The starting design is an 83-residue helical minibinder that lays its third helix along a largely hydrophobic surface of its target, a YolD-like family protein from Bacillales.

Target sequence: MTINPGDFSIAASQEFWMKGLLERLEVECRDMEYRGKPESTVAQCTAMMKDIYRSFQTGCRISMHTWDPFGAEELSGIVRIMNVKPLQIKLELNDGTFKWVWMANIVDTFT

Starting design: MTAKDLIQMTKEMAQKGIAISKEAGDKKIEKLMKEGLKILEEYVKNYEEKYGFDYSKTFILKIALLYFIFKAVYEKIKAKLNQ

Co-folded model of the target and the binder:
Amino acid sequence: MTINPGDFSIAASQEFWMKGLLERLEVECRDMEYRGKPESTVAQCTAMMKDIYRSFQTGCRISMHTWDPFGAEELSGIVRIMNVKPLQIKLELNDGTFKWVWMANIVDTFT
Amino acid sequence: MTAKDLIQMTKEMAQKGIAISKEAGDKKIEKLMKEGLKILEEYVKNYEEKYGFDYSKTFILKIALLYFIFKAVYEKIKAKLNQ
């Protein structure tokens, strides 16, 4: 399921997104996902989520480093979509193209 | 900060959202915040029953996401109440 934040009616968009997220989390309570041990501290994960959510909510730019077994990247853009299952975001890159990023592969964020 | 700290912070933010929505008379949001708190508690309970206190990065990120969603809803209602 995907909820598109580009429809920035602030209250209505957040309510719609929250409802969709809550429905997915209810489903996940039955089929818990476990994806490796954290490579980041809880504080680091919280700080990354703060930056990601702010970009999603306000359309401000965010930069991040990602890593997976096939390589590392530095990405910059705006978080346009947040999915909970799978847990990933869709970035609108500076050139206007889009890229899906697994949130677990994000090493850090900066603005 | 620990994962348990984050879980507690998220529960508290949901409770604040419930209280401010009730004060504002916004029954739709009050119901959603109550549902959010119930789902958070269920999700944490089910995760801990299956995996104990071995909190994965994905789990931590999902709790943090709920925290910021609850916080954003709380702040929005608080701002409307001050109009």

Binder Leu61, Leu65, Phe68 and Ile69 cover a patch that includes target Trp17, Met49 and Tyr53. Binder Lys62 forms salt bridges with target Glu28 and Glu33, and helix 2 adds contacts alongside. All structures and outcomes here are computed predictions, not laboratory measurements.

Each step starts from the best design so far, and its replacements carry forward only where stated.

Problem: What does S56H, in the loop before helix 3, do?

Solution: Predicted affinity is higher, and His56 is kept. Ser56 touched target Tyr34, whereas histidine has no steady partner. Binder Lys57 gains target Ser40, but other contacts disappear, so the cause is unclear.

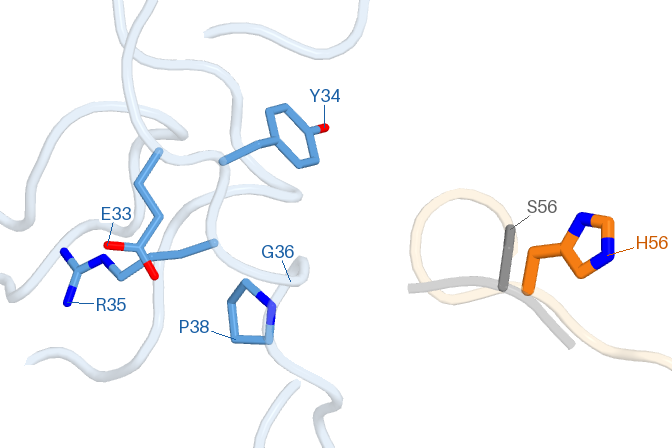
S56H near target Glu33, Tyr34 and Arg35, with the old side chain gray, the new one orange and target residues blue. In every panel, a dashed line is a polar contact in that particular model; the text goes by what most predictions agree on, which may be fewer bonds.

Problem: How do I60V and L65Y fare together in helix 3?

Solution: They are expected to hurt greatly. Val60 retains target Val42 and Cys45, while Tyr65 adds target Val84 to leucine's contacts with Met49, Tyr53 and Met82. These contacts do not explain the loss.

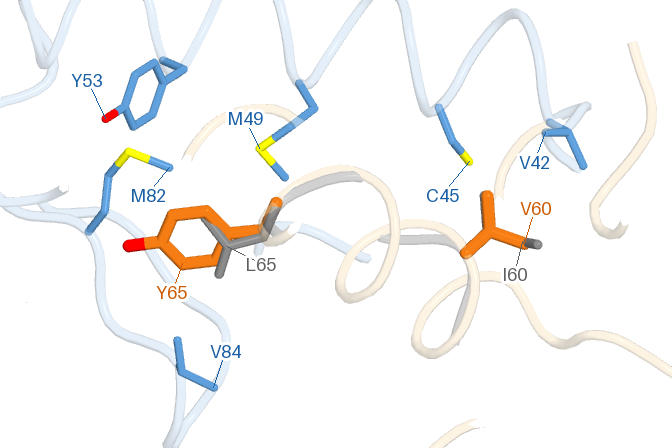
I60V and L65Y with target Val42, Cys45, Met49 and Tyr53.

Problem: What follows from I39F in helix 2 with K57R and L65N in helix 3?

Solution: Predicted affinity is far lower, and the binder cannot be placed reliably. Lys57 had hydrogen-bonded to target Ser40 and the backbone of Ala104 and Ile106. Disturbing that network, or putting polar asparagine on a hydrophobic patch, could be responsible.

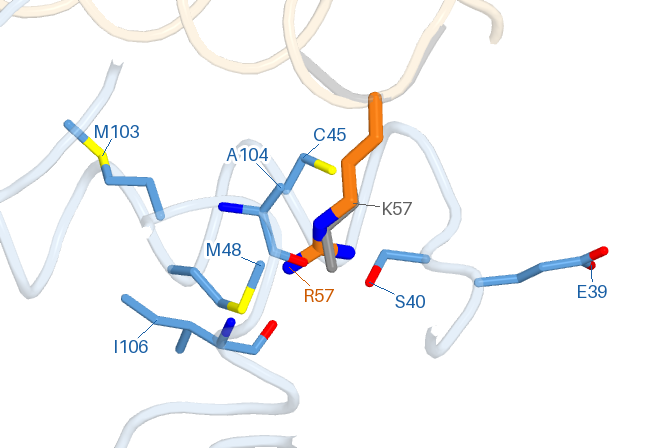
K57R beside target Ser40, Ala104 and Ile106.

Problem: What happens when helix 3 receives L65Y, I69M and A72D?

Solution: Predicted affinity is far higher, and all three are kept. In a shifted pose, Tyr65 adds target Trp17 and Leu21 and hydrogen-bonds to the backbone of Met82. Met69 trades isoleucine's contact with target Tyr53 for Trp17, Met18 and Leu21. Where alanine hardly reached, Asp72 hydrogen-bonds to target Gln14 and Tyr53. No single replacement can take the credit, and L65Y's earlier showing suggests that context matters.

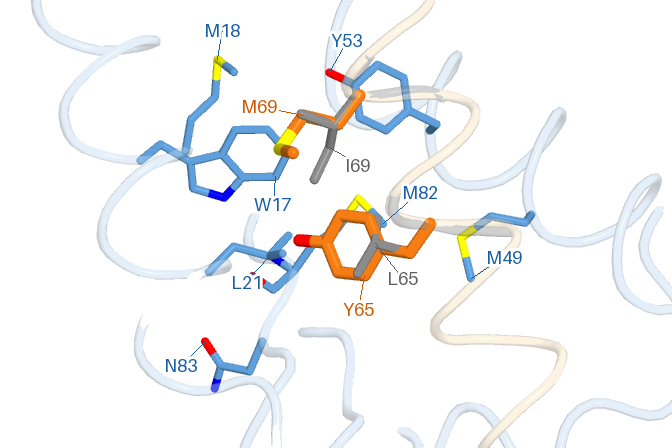
L65Y and I69M with target Trp17, Met18, Leu21 and Met82.

Problem: Are L32I in helix 2 and D72L in helix 3 expected to help or hurt?

Solution: They are expected to hurt badly. Ile32 loses target Lys19, and the pose shifts. Leu72 rests against target Phe8, Trp17 and Tyr53, which may not repay the loss of aspartate's hydrogen bonds.

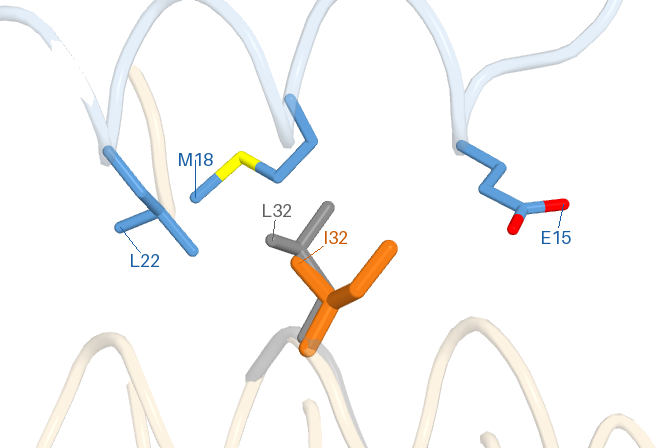
L32I near target Glu15, Met18 and Leu22.

Problem: How does the design respond to D26N in a loop and F68Y in helix 3?

Solution: Predicted affinity is much lower. Asn26 only grazes target Ala11, and Tyr68 keeps phenylalanine's partners, target Thr46, Met49, Lys50 and Tyr53. The added hydroxyl gains no hydrogen bond to the target, a possible cost if it is buried.

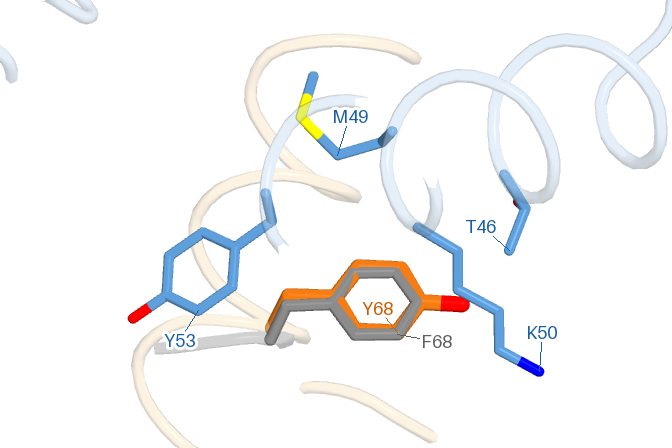
F68Y against target Thr46, Met49, Lys50 and Tyr53.

Problem: What is the effect of N46H in helix 2?

Solution: It is expected to hurt. A glancing contact moves from target Val27 to Cys29. The cost may be indirect, since binder Tyr51 loses target Val27 and binder Lys62 loses its hydrogen bond to the backbone of target Glu26.

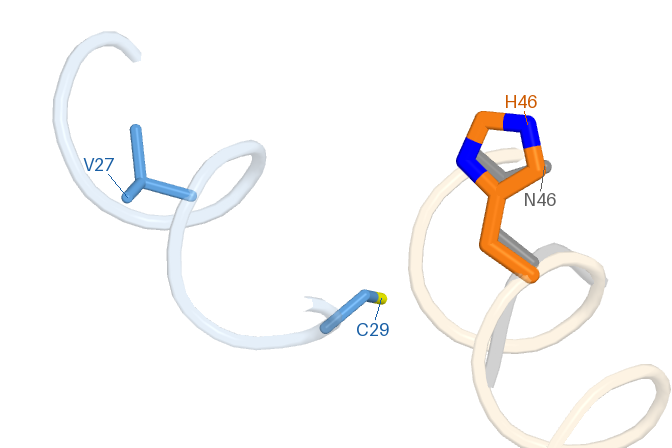
N46H near target Val27 and Cys29.

Problem: What comes of G36N in helix 2 plus K62I and A64S in helix 3?

Solution: Predicted affinity is lower. Asn36 reaches target Met18, and Ser64 hydrogen-bonds to target Thr46. However, Ile62 gives up lysine's salt bridge to target Glu28 and its bond to the Glu26 backbone, which plausibly outweighs those gains.

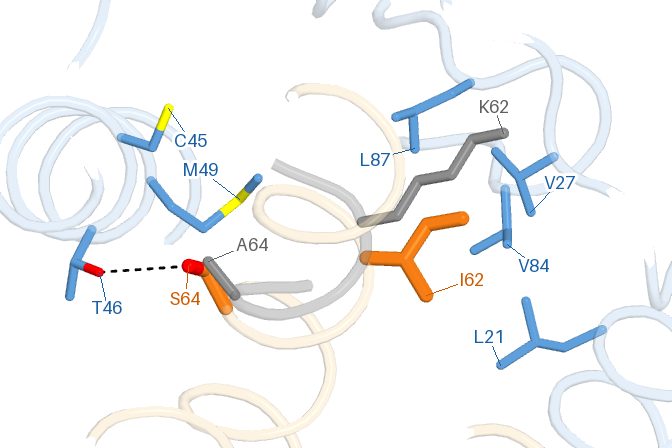
K62I and A64S with target Leu21, Thr46, Met49 and Leu87.

Problem: What does the charge reversal D72K do?

Solution: Predicted affinity is far lower, with no dependable pose. Asp72 could accept hydrogen bonds from target Gln14 and Tyr53. Lysine's side chain is longer and cannot accept them, so it probably suits this site poorly.

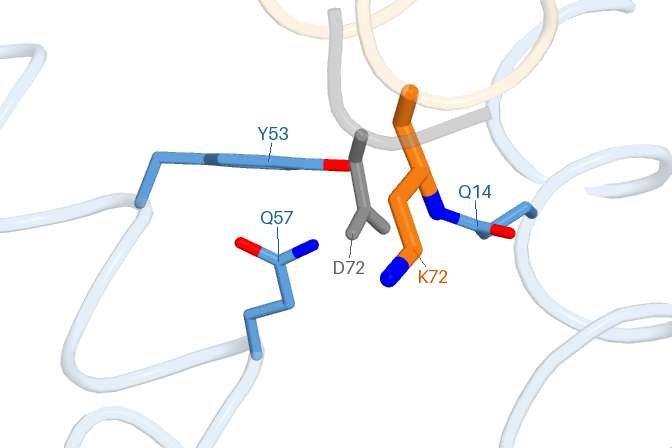
D72K near target Gln14, Tyr53 and Gln57.

Problem: How do G36V and K50I fare in helix 2?

Solution: The pair is expected to hurt severely, and the binder's placement becomes uncertain. Gly36 lay close to target Leu22, and binder Lys50 rested on target Val27. Two beta-branched side chains may crowd this face or strain the helix.

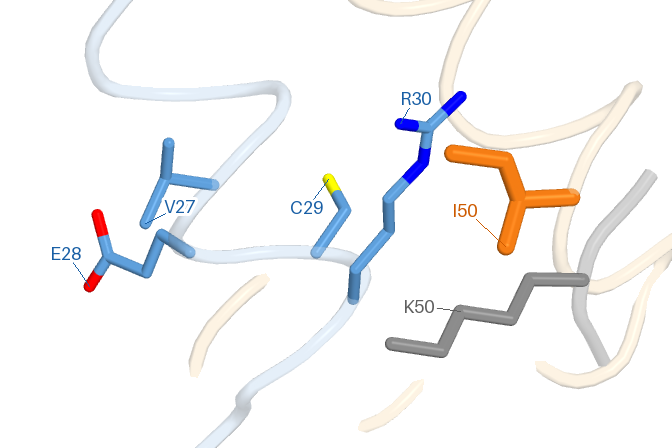
K50I beside target Val27, Glu28, Cys29 and Arg30.

Problem: What results from M33F and Y51M in helix 2 with F68L in helix 3?

Solution: Predicted affinity is much lower. Phe33 meets target Met18 more fully, but Met51 loses tyrosine's packing and its hydrogen bonds to the backbone of target Glu28 and Arg30. The smaller Leu68 no longer reaches target Thr46. Either loss could matter.

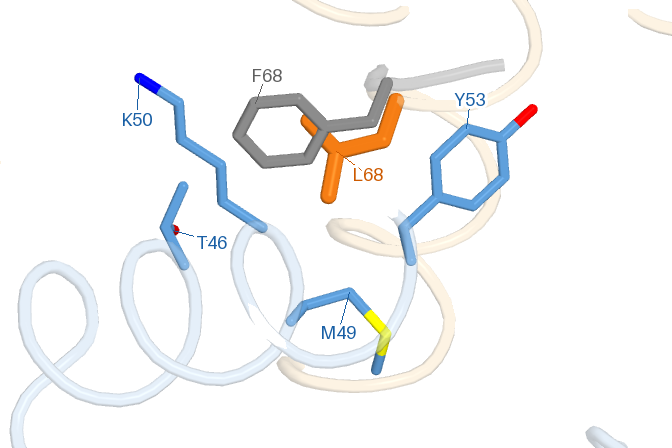
F68L with target Thr46, Met49, Lys50 and Tyr53.

Problem: Which way does Y43V in helix 2 move predicted affinity?

Solution: Predicted affinity is lower. Tyr43 lay across target Leu25, Glu26 and Val27 and hydrogen-bonded to Glu28. Valine reaches only target Leu25, suggesting that this loop favors tyrosine's reach and polar tip.

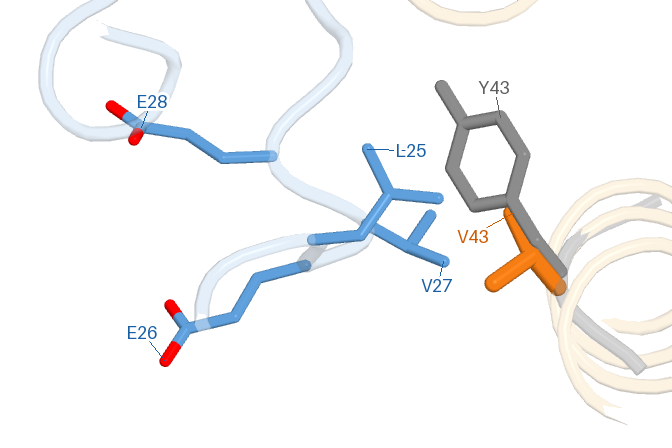
Y43V beside target Leu25, Glu26, Val27 and Glu28.

Problem: What happens with A3I, G36V and D72I, one in each helix?

Solution: They are expected to hurt greatly. Ile3 and Val36 make fuller contact with target Val42 and Leu22, respectively, and the pose shifts. Ile72 touches target Phe8, Tyr53 and Gln57 without aspartate's hydrogen bonds, again a plausible cost.

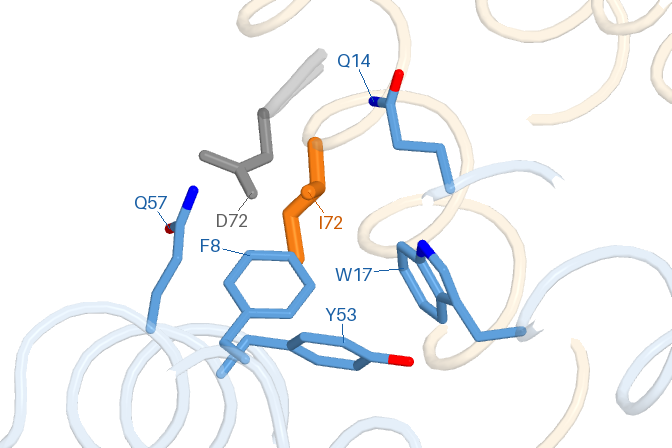
D72I among target Phe8, Gln14, Tyr53 and Gln57.

Problem: How does Y51N fare alongside the reversion Y65L?

Solution: Predicted affinity is far lower. Asn51 has no steady hold on the target loop that tyrosine gripped, and Leu65 loses target Trp17 and the bond to the Met82 backbone. Both sites may prefer a large ring, though this step cannot separate them.

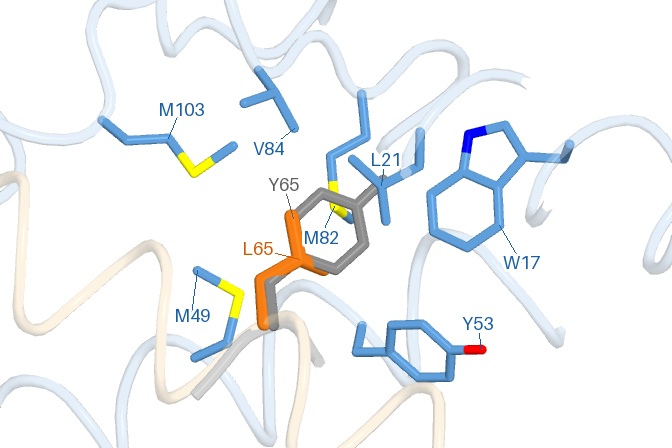
Y65L with target Trp17, Leu21, Tyr53 and Met82.

Problem: What do I60V and Y65F do together?

Solution: They are expected to help, and both are kept. Val60 retains target Val42 and Cys45. Phe65 gives up the hydrogen bond but adds target Val84 and Met103, suggesting that this hydrophobic pocket values the ring more than the hydroxyl. Neither replacement is tested alone.

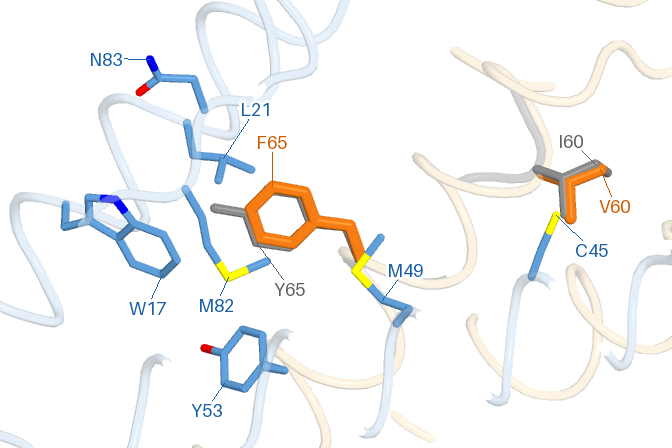
I60V and Y65F with target Trp17, Cys45, Met49 and Met82.

Problem: Is L61F in helix 3 expected to help or hurt?

Solution: It is expected to hurt badly. Phe61 keeps target Cys45, Met49 and Met103 but exchanges Leu87 for Met48, while binder Asp26 and Ile29 lose contacts far away. The ring may be too bulky to let the binder sit as before.

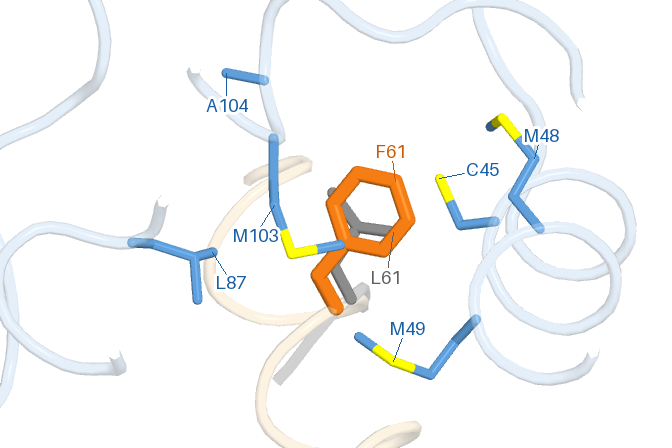
L61F among target Cys45, Met48, Met49, Leu87 and Met103.

Problem: What does L32Y do in helix 2?

Solution: Predicted affinity is much lower. Tyrosine touches target Glu15, Met18 and Lys19 just as leucine did, so local contacts offer no explanation. Losses elsewhere, including binder Asp26's hydrogen bond to target Ser9, may contribute.

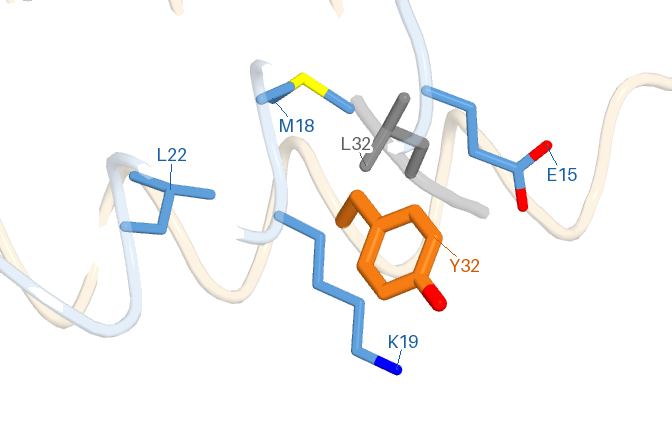
L32Y beside target Glu15, Met18 and Lys19.

Problem: How do T58Y, A64M and K76N fare along helix 3?

Solution: Predicted affinity is far lower, and no trustworthy pose emerges. Thr58 sat against target Glu33 and Leu87, and Ala64 against target Met49, where larger side chains may clash. The shorter Asn76 may also miss lysine's hydrogen bond to target Gln14.

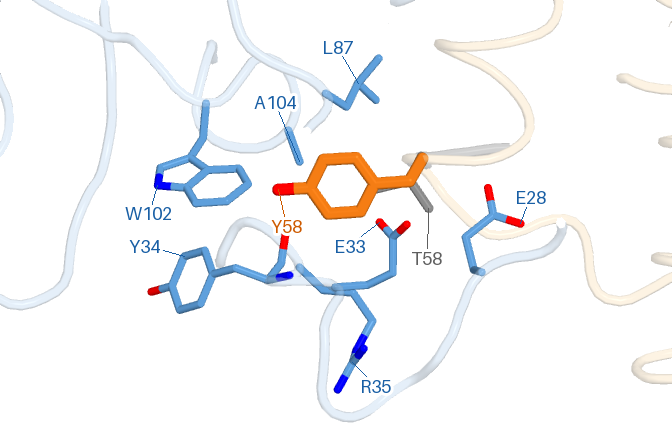
T58Y near target Glu33, Tyr34 and Leu87.

The best design overall carries S56H, I60V, L65F, I69M and A72D. Its predicted affinity is far higher than the starting design's, and its interface is modelled with confidence.

Final design: MTAKDLIQMTKEMAQKGIAISKEAGDKKIEKLMKEGLKILEEYVKNYEEKYGFDYHKTFVLKIAFLYFMFKDVYEKIKAKLNQ

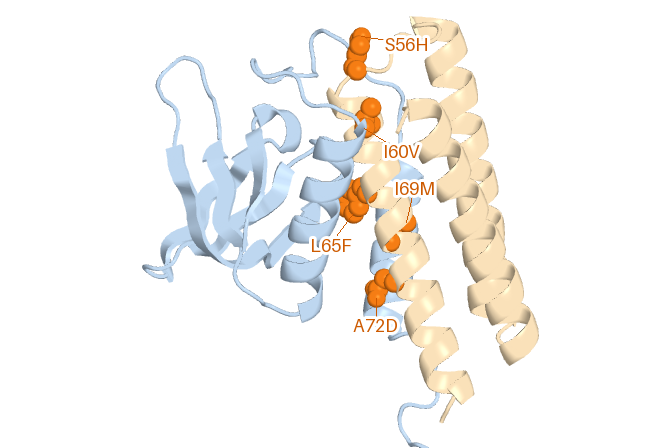
The final complex, with the target pale blue, the binder pale orange and side chains that differ from the start as orange spheres.

The predictions favor a closely fitted hydrophobic face on binder helix 3: leucine at 61, aromatic rings at 65 and 68, and flexible methionine at 69, together covering target Trp17, Leu21, Met49 and Tyr53. The preferences at 65, 68 and 69 are inferred from combined replacements.

Around that face, they favor specific polar partners: binder Asp72 near target Gln14, binder Lys57 against the target backbone, and binder Lys62, Tyr43 and Tyr51 on the loop around target Glu28. Single replacements support Asp72 and Tyr43 most directly.

They disfavor lysine and probably hydrophobic residues at binder position 72, valine at 43, histidine at 46, and enlarging Leu32 to tyrosine or Leu61 to phenylalanine.